Interviewer: What chemical problem does this site pose?

Designer: A helical minibinder has to cover exposed hydrophobic side chains on the target's loops while accommodating nearby acids and polar strand residues. The target is a carboxypeptidase-like regulatory domain-containing protein from Bacteroidota. All structures and outcomes here are computed, not measured, with each effect drawn from comparing predicted interfaces.

Interviewer: The target is: MKRIFLSFIMIALLGMAYAGNNITKGNKSAVKPESSITLKGKIVDFSTGEALTGVEVEIDGTNLSTYSDLDGNFSFENLKPGEYSIIASFISYKKSLVENFKATSNRVVEIKMQND

The starting binder, our first baseline, is: EREEHPEDEEARREFYEFIERIMKKFEKAWEEDDDEAFEEFLDEFERYMKERGFGYRFFKKLKKLLKRFYEHAKDREDLERLRRILARIFRNR

Binder Glu17, in helix 1, has no steady target contact, while Phe69, in helix 3, rests against target Ile91. Would Glu17→Thr/Phe69→Gln be a gain or a loss for predicted binding?

Designer: A large predicted loss. Gln69 still meets Ile91, the pose shifts, and binder Lys61 pairs with target Asp71. An amide may cover isoleucine poorly, though Thr17 could contribute.

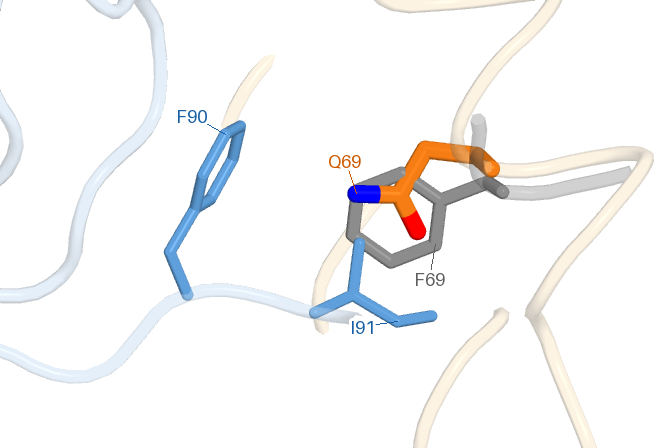
Phe69→Gln near target Phe90 and Ile91, with the old side chain gray, the new one orange and target residues blue. Throughout, dashed lines are the polar contacts of just the one model drawn; the text counts only contacts that most of the models share.

Interviewer: In binder helix 4, Arg81 grazes target Glu56, and Ile85 lies against target Gly54 and Tyr67. Is Arg81→Leu/Ile85→Gln predicted to bind less well than the baseline?

Designer: Yes, much weaker binding is predicted. The model cannot place this design reliably. Burying a polar group at 85 may be costly, but the mutations aren't separated.

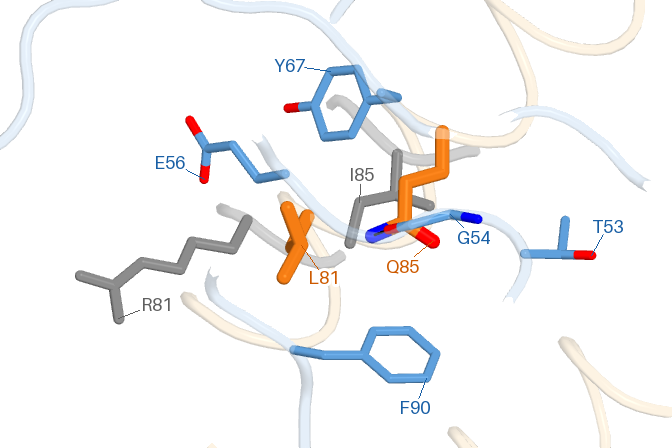
Arg81→Leu/Ile85→Gln near target Thr53, Gly54, Glu56, Tyr67 and Phe90.

Interviewer: Binder Asp78, in helix 4, touches target Ile91. What would you expect from Asp78→Glu?

Designer: Much weaker binding is expected. The binder docks differently, and Glu78 only brushes Ile91. The charge is unchanged, so the extra length probably fits badly.

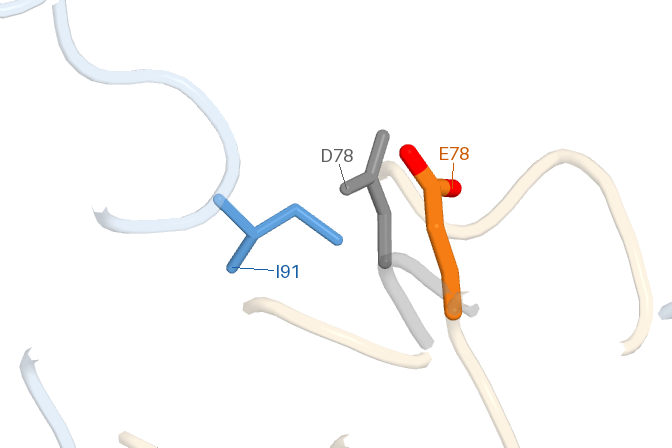
Asp78→Glu beside target Ile91.

Interviewer: Binder Lys61, in helix 3, leans on target Leu70 and hydrogen-bonds to its backbone. Does Lys61→Gln undermine the baseline?

Designer: No, it keeps pace in the prediction. In a shifted pose, Gln61 loses the bond but keeps touching Leu70, suggesting that the bond is dispensable.

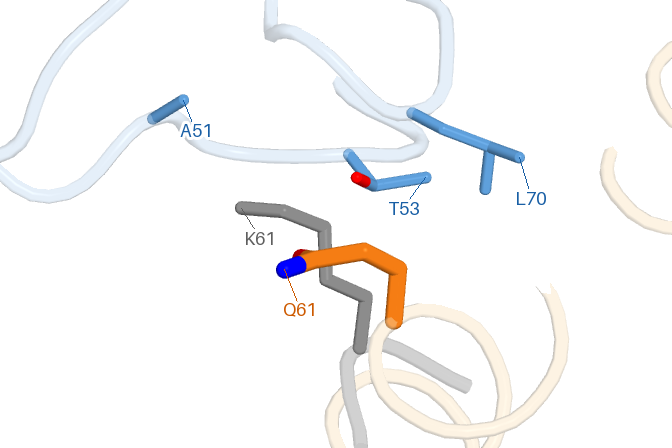
Lys61→Gln near target Ala51, Thr53 and Leu70.

Interviewer: Binder Glu20, in helix 1, makes no lasting target contact, and Asp78 meets target Ile91. Is Glu20→Ile/Asp78→Ile a gain or a loss?

Designer: A large predicted loss, with no dependable binding arrangement. Position 78 may need a short polar residue despite its hydrophobic neighbor, though Ile20 could share the blame.

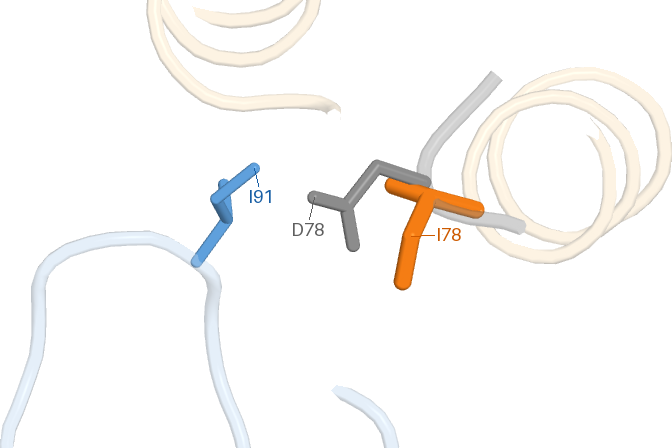
Asp78→Ile beside target Ile91.

Interviewer: Binder Leu65, in helix 3, nestles against target Phe90. Is Glu17→His/Leu65→Thr, which also changes noncontacting Glu17, predicted to bind less well?

Designer: Yes, weaker binding is predicted. Thr65 hydrogen-bonds to target Thr53's backbone instead. As the pose moves, binder Lys61 trades its Leu70 bond for a salt bridge with target Asp71. Uncovering Phe90 plausibly costs more than these repay, although His17's part is unknown.

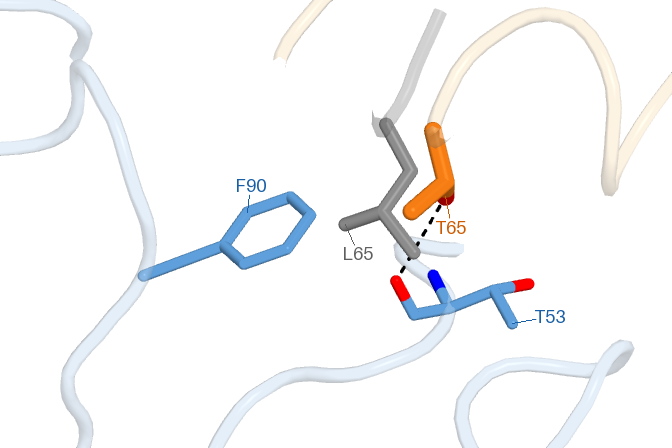
Leu65→Thr near target Thr53 and Phe90.

Interviewer: Binder Arg88, in helix 4, hydrogen-bonds to target Thr66 and lies against Tyr67. What would you expect from Arg88→Gln?

Designer: Stronger binding is expected, and this becomes the baseline. Gln88 keeps both contacts and adds a hydrogen bond to Tyr67's backbone. The pose shifts, with binder Lys61 reaching target Asp71 and binder Ile89 leaving target Thr53. An uncharged residue may suit this strand better than arginine.

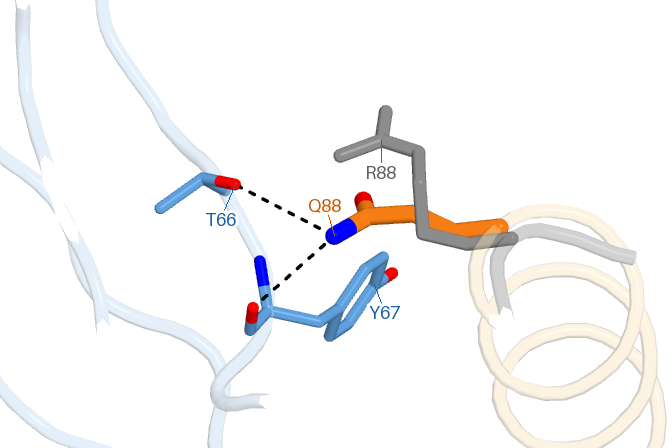
Arg88→Gln near target Thr66 and Tyr67, with the old binder laid onto the new pose.

Interviewer: Binder Lys61 now engages target Leu70 and Asp71, while His72, also in helix 3, touches target Ile91 and Ser92. Does Lys61→Trp/His72→Thr undermine the baseline?

Designer: Yes, severely in the prediction, which finds no trustworthy placement. Tryptophan may crowd one loop, or threonine may fall short of the other.

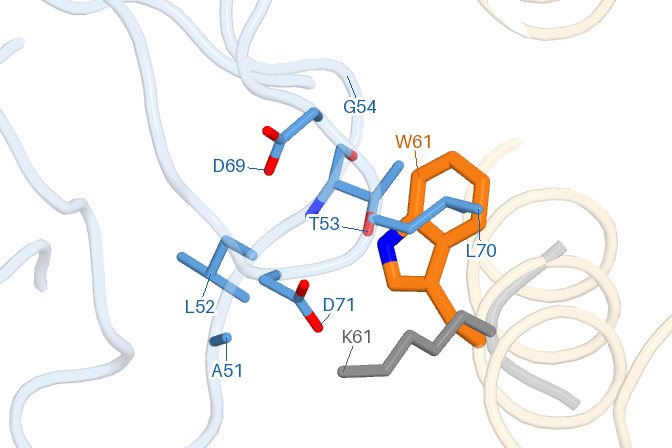
Lys61→Trp near target Ala51 through Gly54 and Asp69 through Asp71, with the variant laid onto the earlier pose.

Interviewer: Binder Lys64, in helix 3, forms a salt bridge with target Glu50. Is Lys64→Gln a gain or a loss?

Designer: Neither one is predicted, so Lys64 stays. Gln64 hydrogen-bonds to Glu50. Binder Lys61 leaves target Asp71 for Glu50 and the Ala51 backbone, perhaps compensating, and binder Ile89 regains target Thr53.

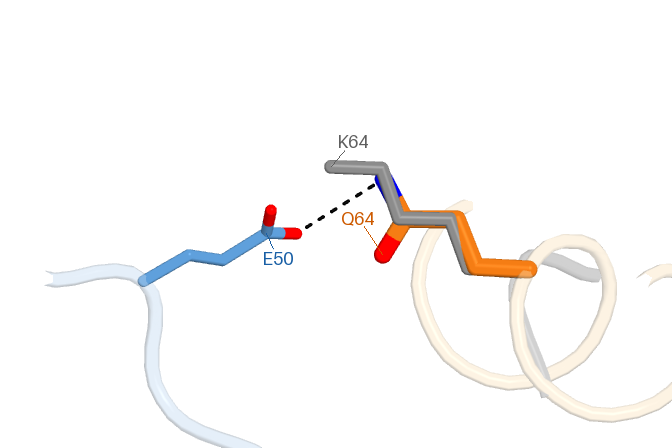
Lys64→Gln beside target Glu50.

Interviewer: Back at binder Asp78, against target Ile91, is Asp78→Asn predicted to bind less well than the baseline?

Designer: No, comparable binding is predicted, and Asp78 stays. Asn78 preserves the contact. Considering glutamate's result, size seems to matter more here than charge.

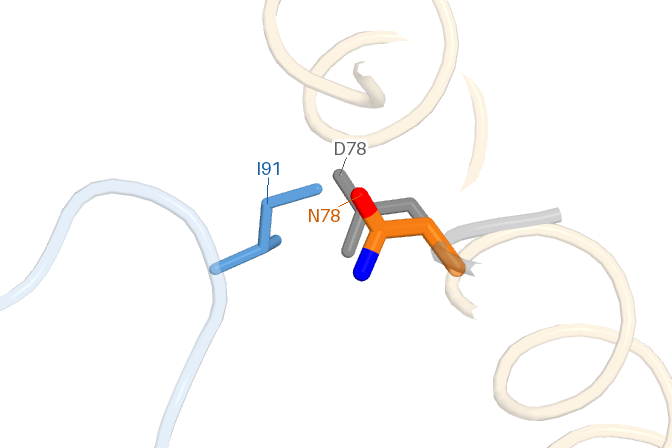
Asp78→Asn beside target Ile91.

Interviewer: Binder Phe69 also covers target Ile91. What would you expect from Phe69→Met?

Designer: The expected result is weaker binding. Met69 still reaches Ile91, but a flexible chain may cover it less well than a flat ring.

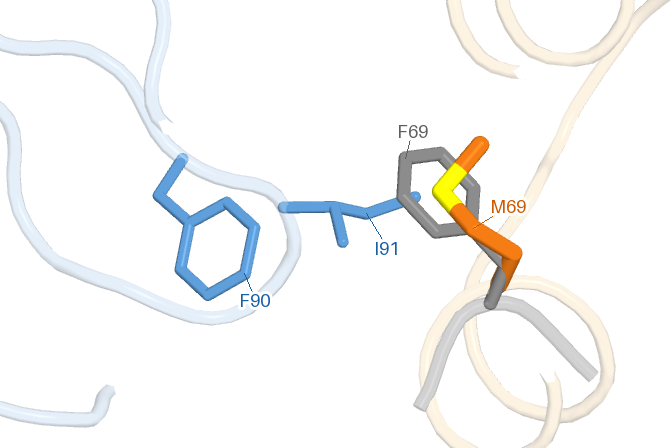
Phe69→Met near target Phe90 and Ile91.

Interviewer: Binder Lys64 pairs with target Glu50, and Leu65 meets target Phe90. Does Lys64→Thr/Leu65→Ala undermine the baseline?

Designer: Yes, heavily in the prediction. Thr64 holds no steady contact, and Ala65 merely skims target Thr53. Both seem too short for their former partners, so either could be responsible.

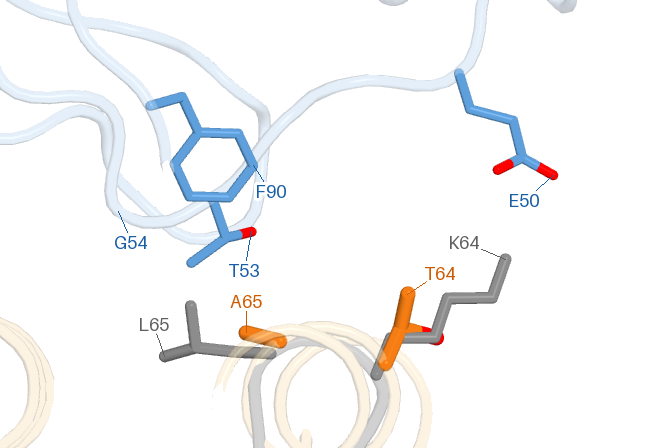
Lys64→Thr/Leu65→Ala near target Glu50, Thr53, Gly54 and Phe90.

Interviewer: Binder Phe15, in helix 1, has no regular contact with the target. Is Phe15→Val a gain or a loss?

Designer: Neither, by prediction, and it isn't kept. Val15 also stays off the interface, which probably explains the tolerance.

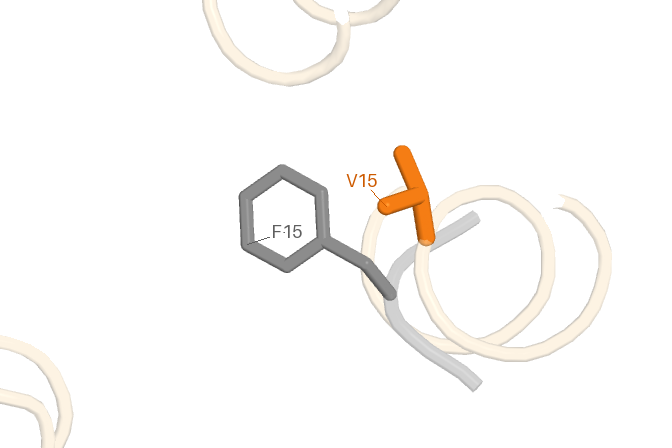
Phe15→Val, with the old binder laid onto the new pose and no target residue close enough to draw.

Interviewer: Returning to binder Phe69, on target Ile91, is Phe69→Leu expected to bind less well?

Designer: Yes, far weaker binding is predicted. Leu69 touches Ile91, but the pose shifts. Hydrophobicity alone appears insufficient, and the ring's shape probably matters.

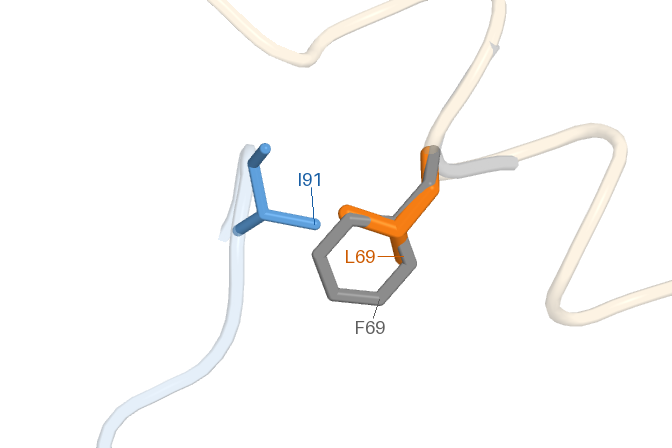
Phe69→Leu beside target Ile91, with the old binder laid onto the new pose.

Interviewer: What would you expect from Leu65→Lys, where the binder's leucine rests on target Phe90?

Designer: Much weaker binding is expected. No convincing complex emerges, probably because a charge is hard to bury here. This single mutation supports the case for a hydrophobic residue at 65.

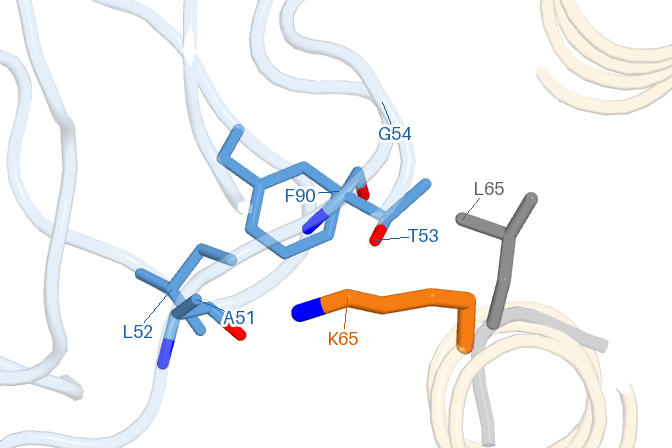
Leu65→Lys near target Ala51 through Gly54 and Phe90, with the variant laid onto the earlier pose.

Interviewer: Binder Glu9, in helix 1, lacks steady target contacts, and Phe58, in helix 3, sits against target Leu70. Does Glu9→Pro/Phe58→Met undermine the baseline?

Designer: No, it is predicted to build on it, and both mutations join the baseline. Met58 keeps Leu70, while Pro9 stays clear. With a shift in pose, binder Ile89 regains target Thr53 and binder Lys61 releases target Asp71. Methionine may mold around Leu70, or proline may alter helix 1, so neither gets sole credit.

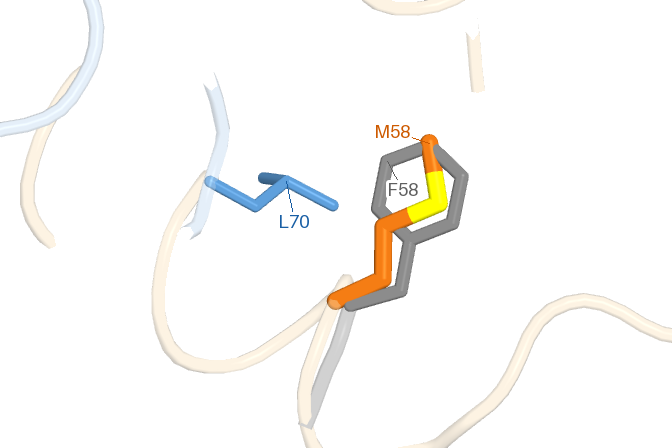
Phe58→Met beside target Leu70, with the old binder laid onto the new pose.

Interviewer: Binder Gln88 hydrogen-bonds to target Thr66 and the Tyr67 backbone, and touches Tyr67. Is Gln88→Phe a gain or a loss?

Designer: Neither is predicted, so Gln88 remains. Phe88 loses the hydrogen bonds, the pose moves, and binder Ile89 leaves target Leu70. Aromatic contact with Tyr67 may make up the difference.

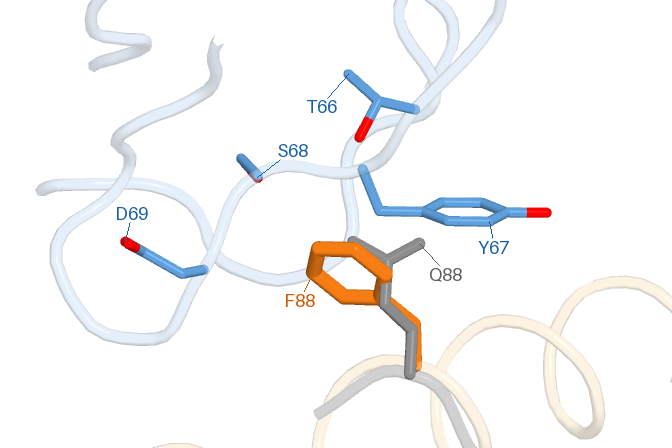
Gln88→Phe near target Thr66, Tyr67, Ser68 and Asp69.

Interviewer: Binder Ile22, in helix 1, has no steady target partner, while Ile85 covers target Gly54 and Tyr67. Is Ile22→Ala/Ile85→Ala predicted to bind less well than the baseline?

Designer: Yes, weaker binding is predicted. Ala85 retains both contacts, but the pose shifts and binder Arg84 loses its hydrogen bond to Tyr67. Alanine may underfill the space at 85, or loosen the binder's fold at 22.

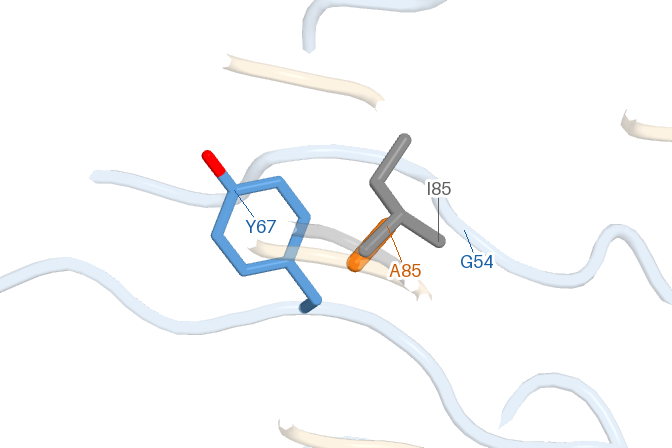
Ile85→Ala near target Gly54 and Tyr67.

Interviewer: Binder Gln88 holds target Thr66 and Tyr67, while Asn92, further along helix 4, makes no stable contact. What would you expect from Gln88→Met/Asn92→Val?

Designer: The expected result is much weaker binding. The binder adopts another pose, with Met88 touching Tyr67 but making no hydrogen bonds. Methionine offers neither an amide nor a ring, which may matter, but so may Val92.

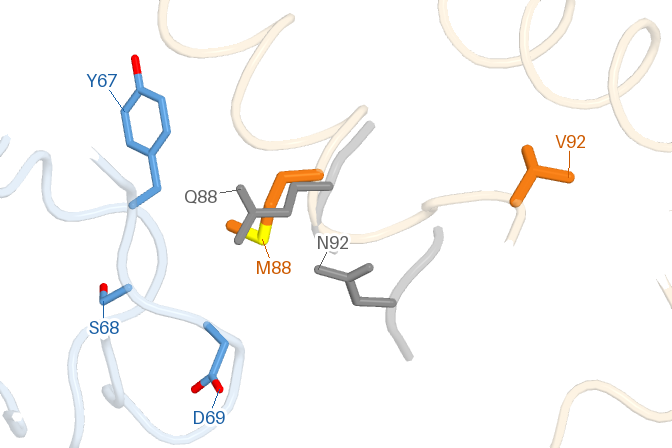
Gln88→Met/Asn92→Val near target Tyr67, Ser68 and Asp69, with the old binder laid onto the new pose.

Interviewer: Which design comes out best overall?

Designer: The one carrying Glu9→Pro/Phe58→Met/Arg88→Gln, with a confidently modelled interface and far better predicted binding than the start. Its sequence is: EREEHPEDPEARREFYEFIERIMKKFEKAWEEDDDEAFEEFLDEFERYMKERGFGYRMFKKLKKLLKRFYEHAKDREDLERLRRILAQIFRNR

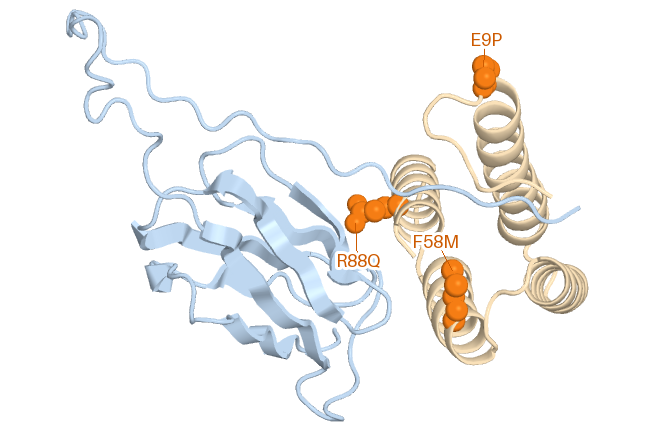
The final complex, with the target pale blue, the binder pale orange and side chains that differ from the start as orange spheres.

Interviewer: So what does this target want from a binder?

Designer: The predictions favor a hydrophobic center across helices 3 and 4. Binder Leu65 covers target Phe90, and Phe69 covers Ile91, with binder Arg68 and His72 meeting the same loop. Binder Met58 and Ile89 lie against target Leu70, and Ile85 against Gly54 and Tyr67.

Around that center, they favor short, polar Asp or Asn at binder position 78, and Gln or Phe at 88, beside target Tyr67. Binder Arg57 and Lys64 pair with target Asp71 and Glu50 respectively, though glutamine is tolerated at either 61 or 64.

They disfavor replacing the ring at 69, putting a charge at 65 or lengthening 78. Paired mutations also suggest, less firmly, avoiding small or polar residues at 65 and 85.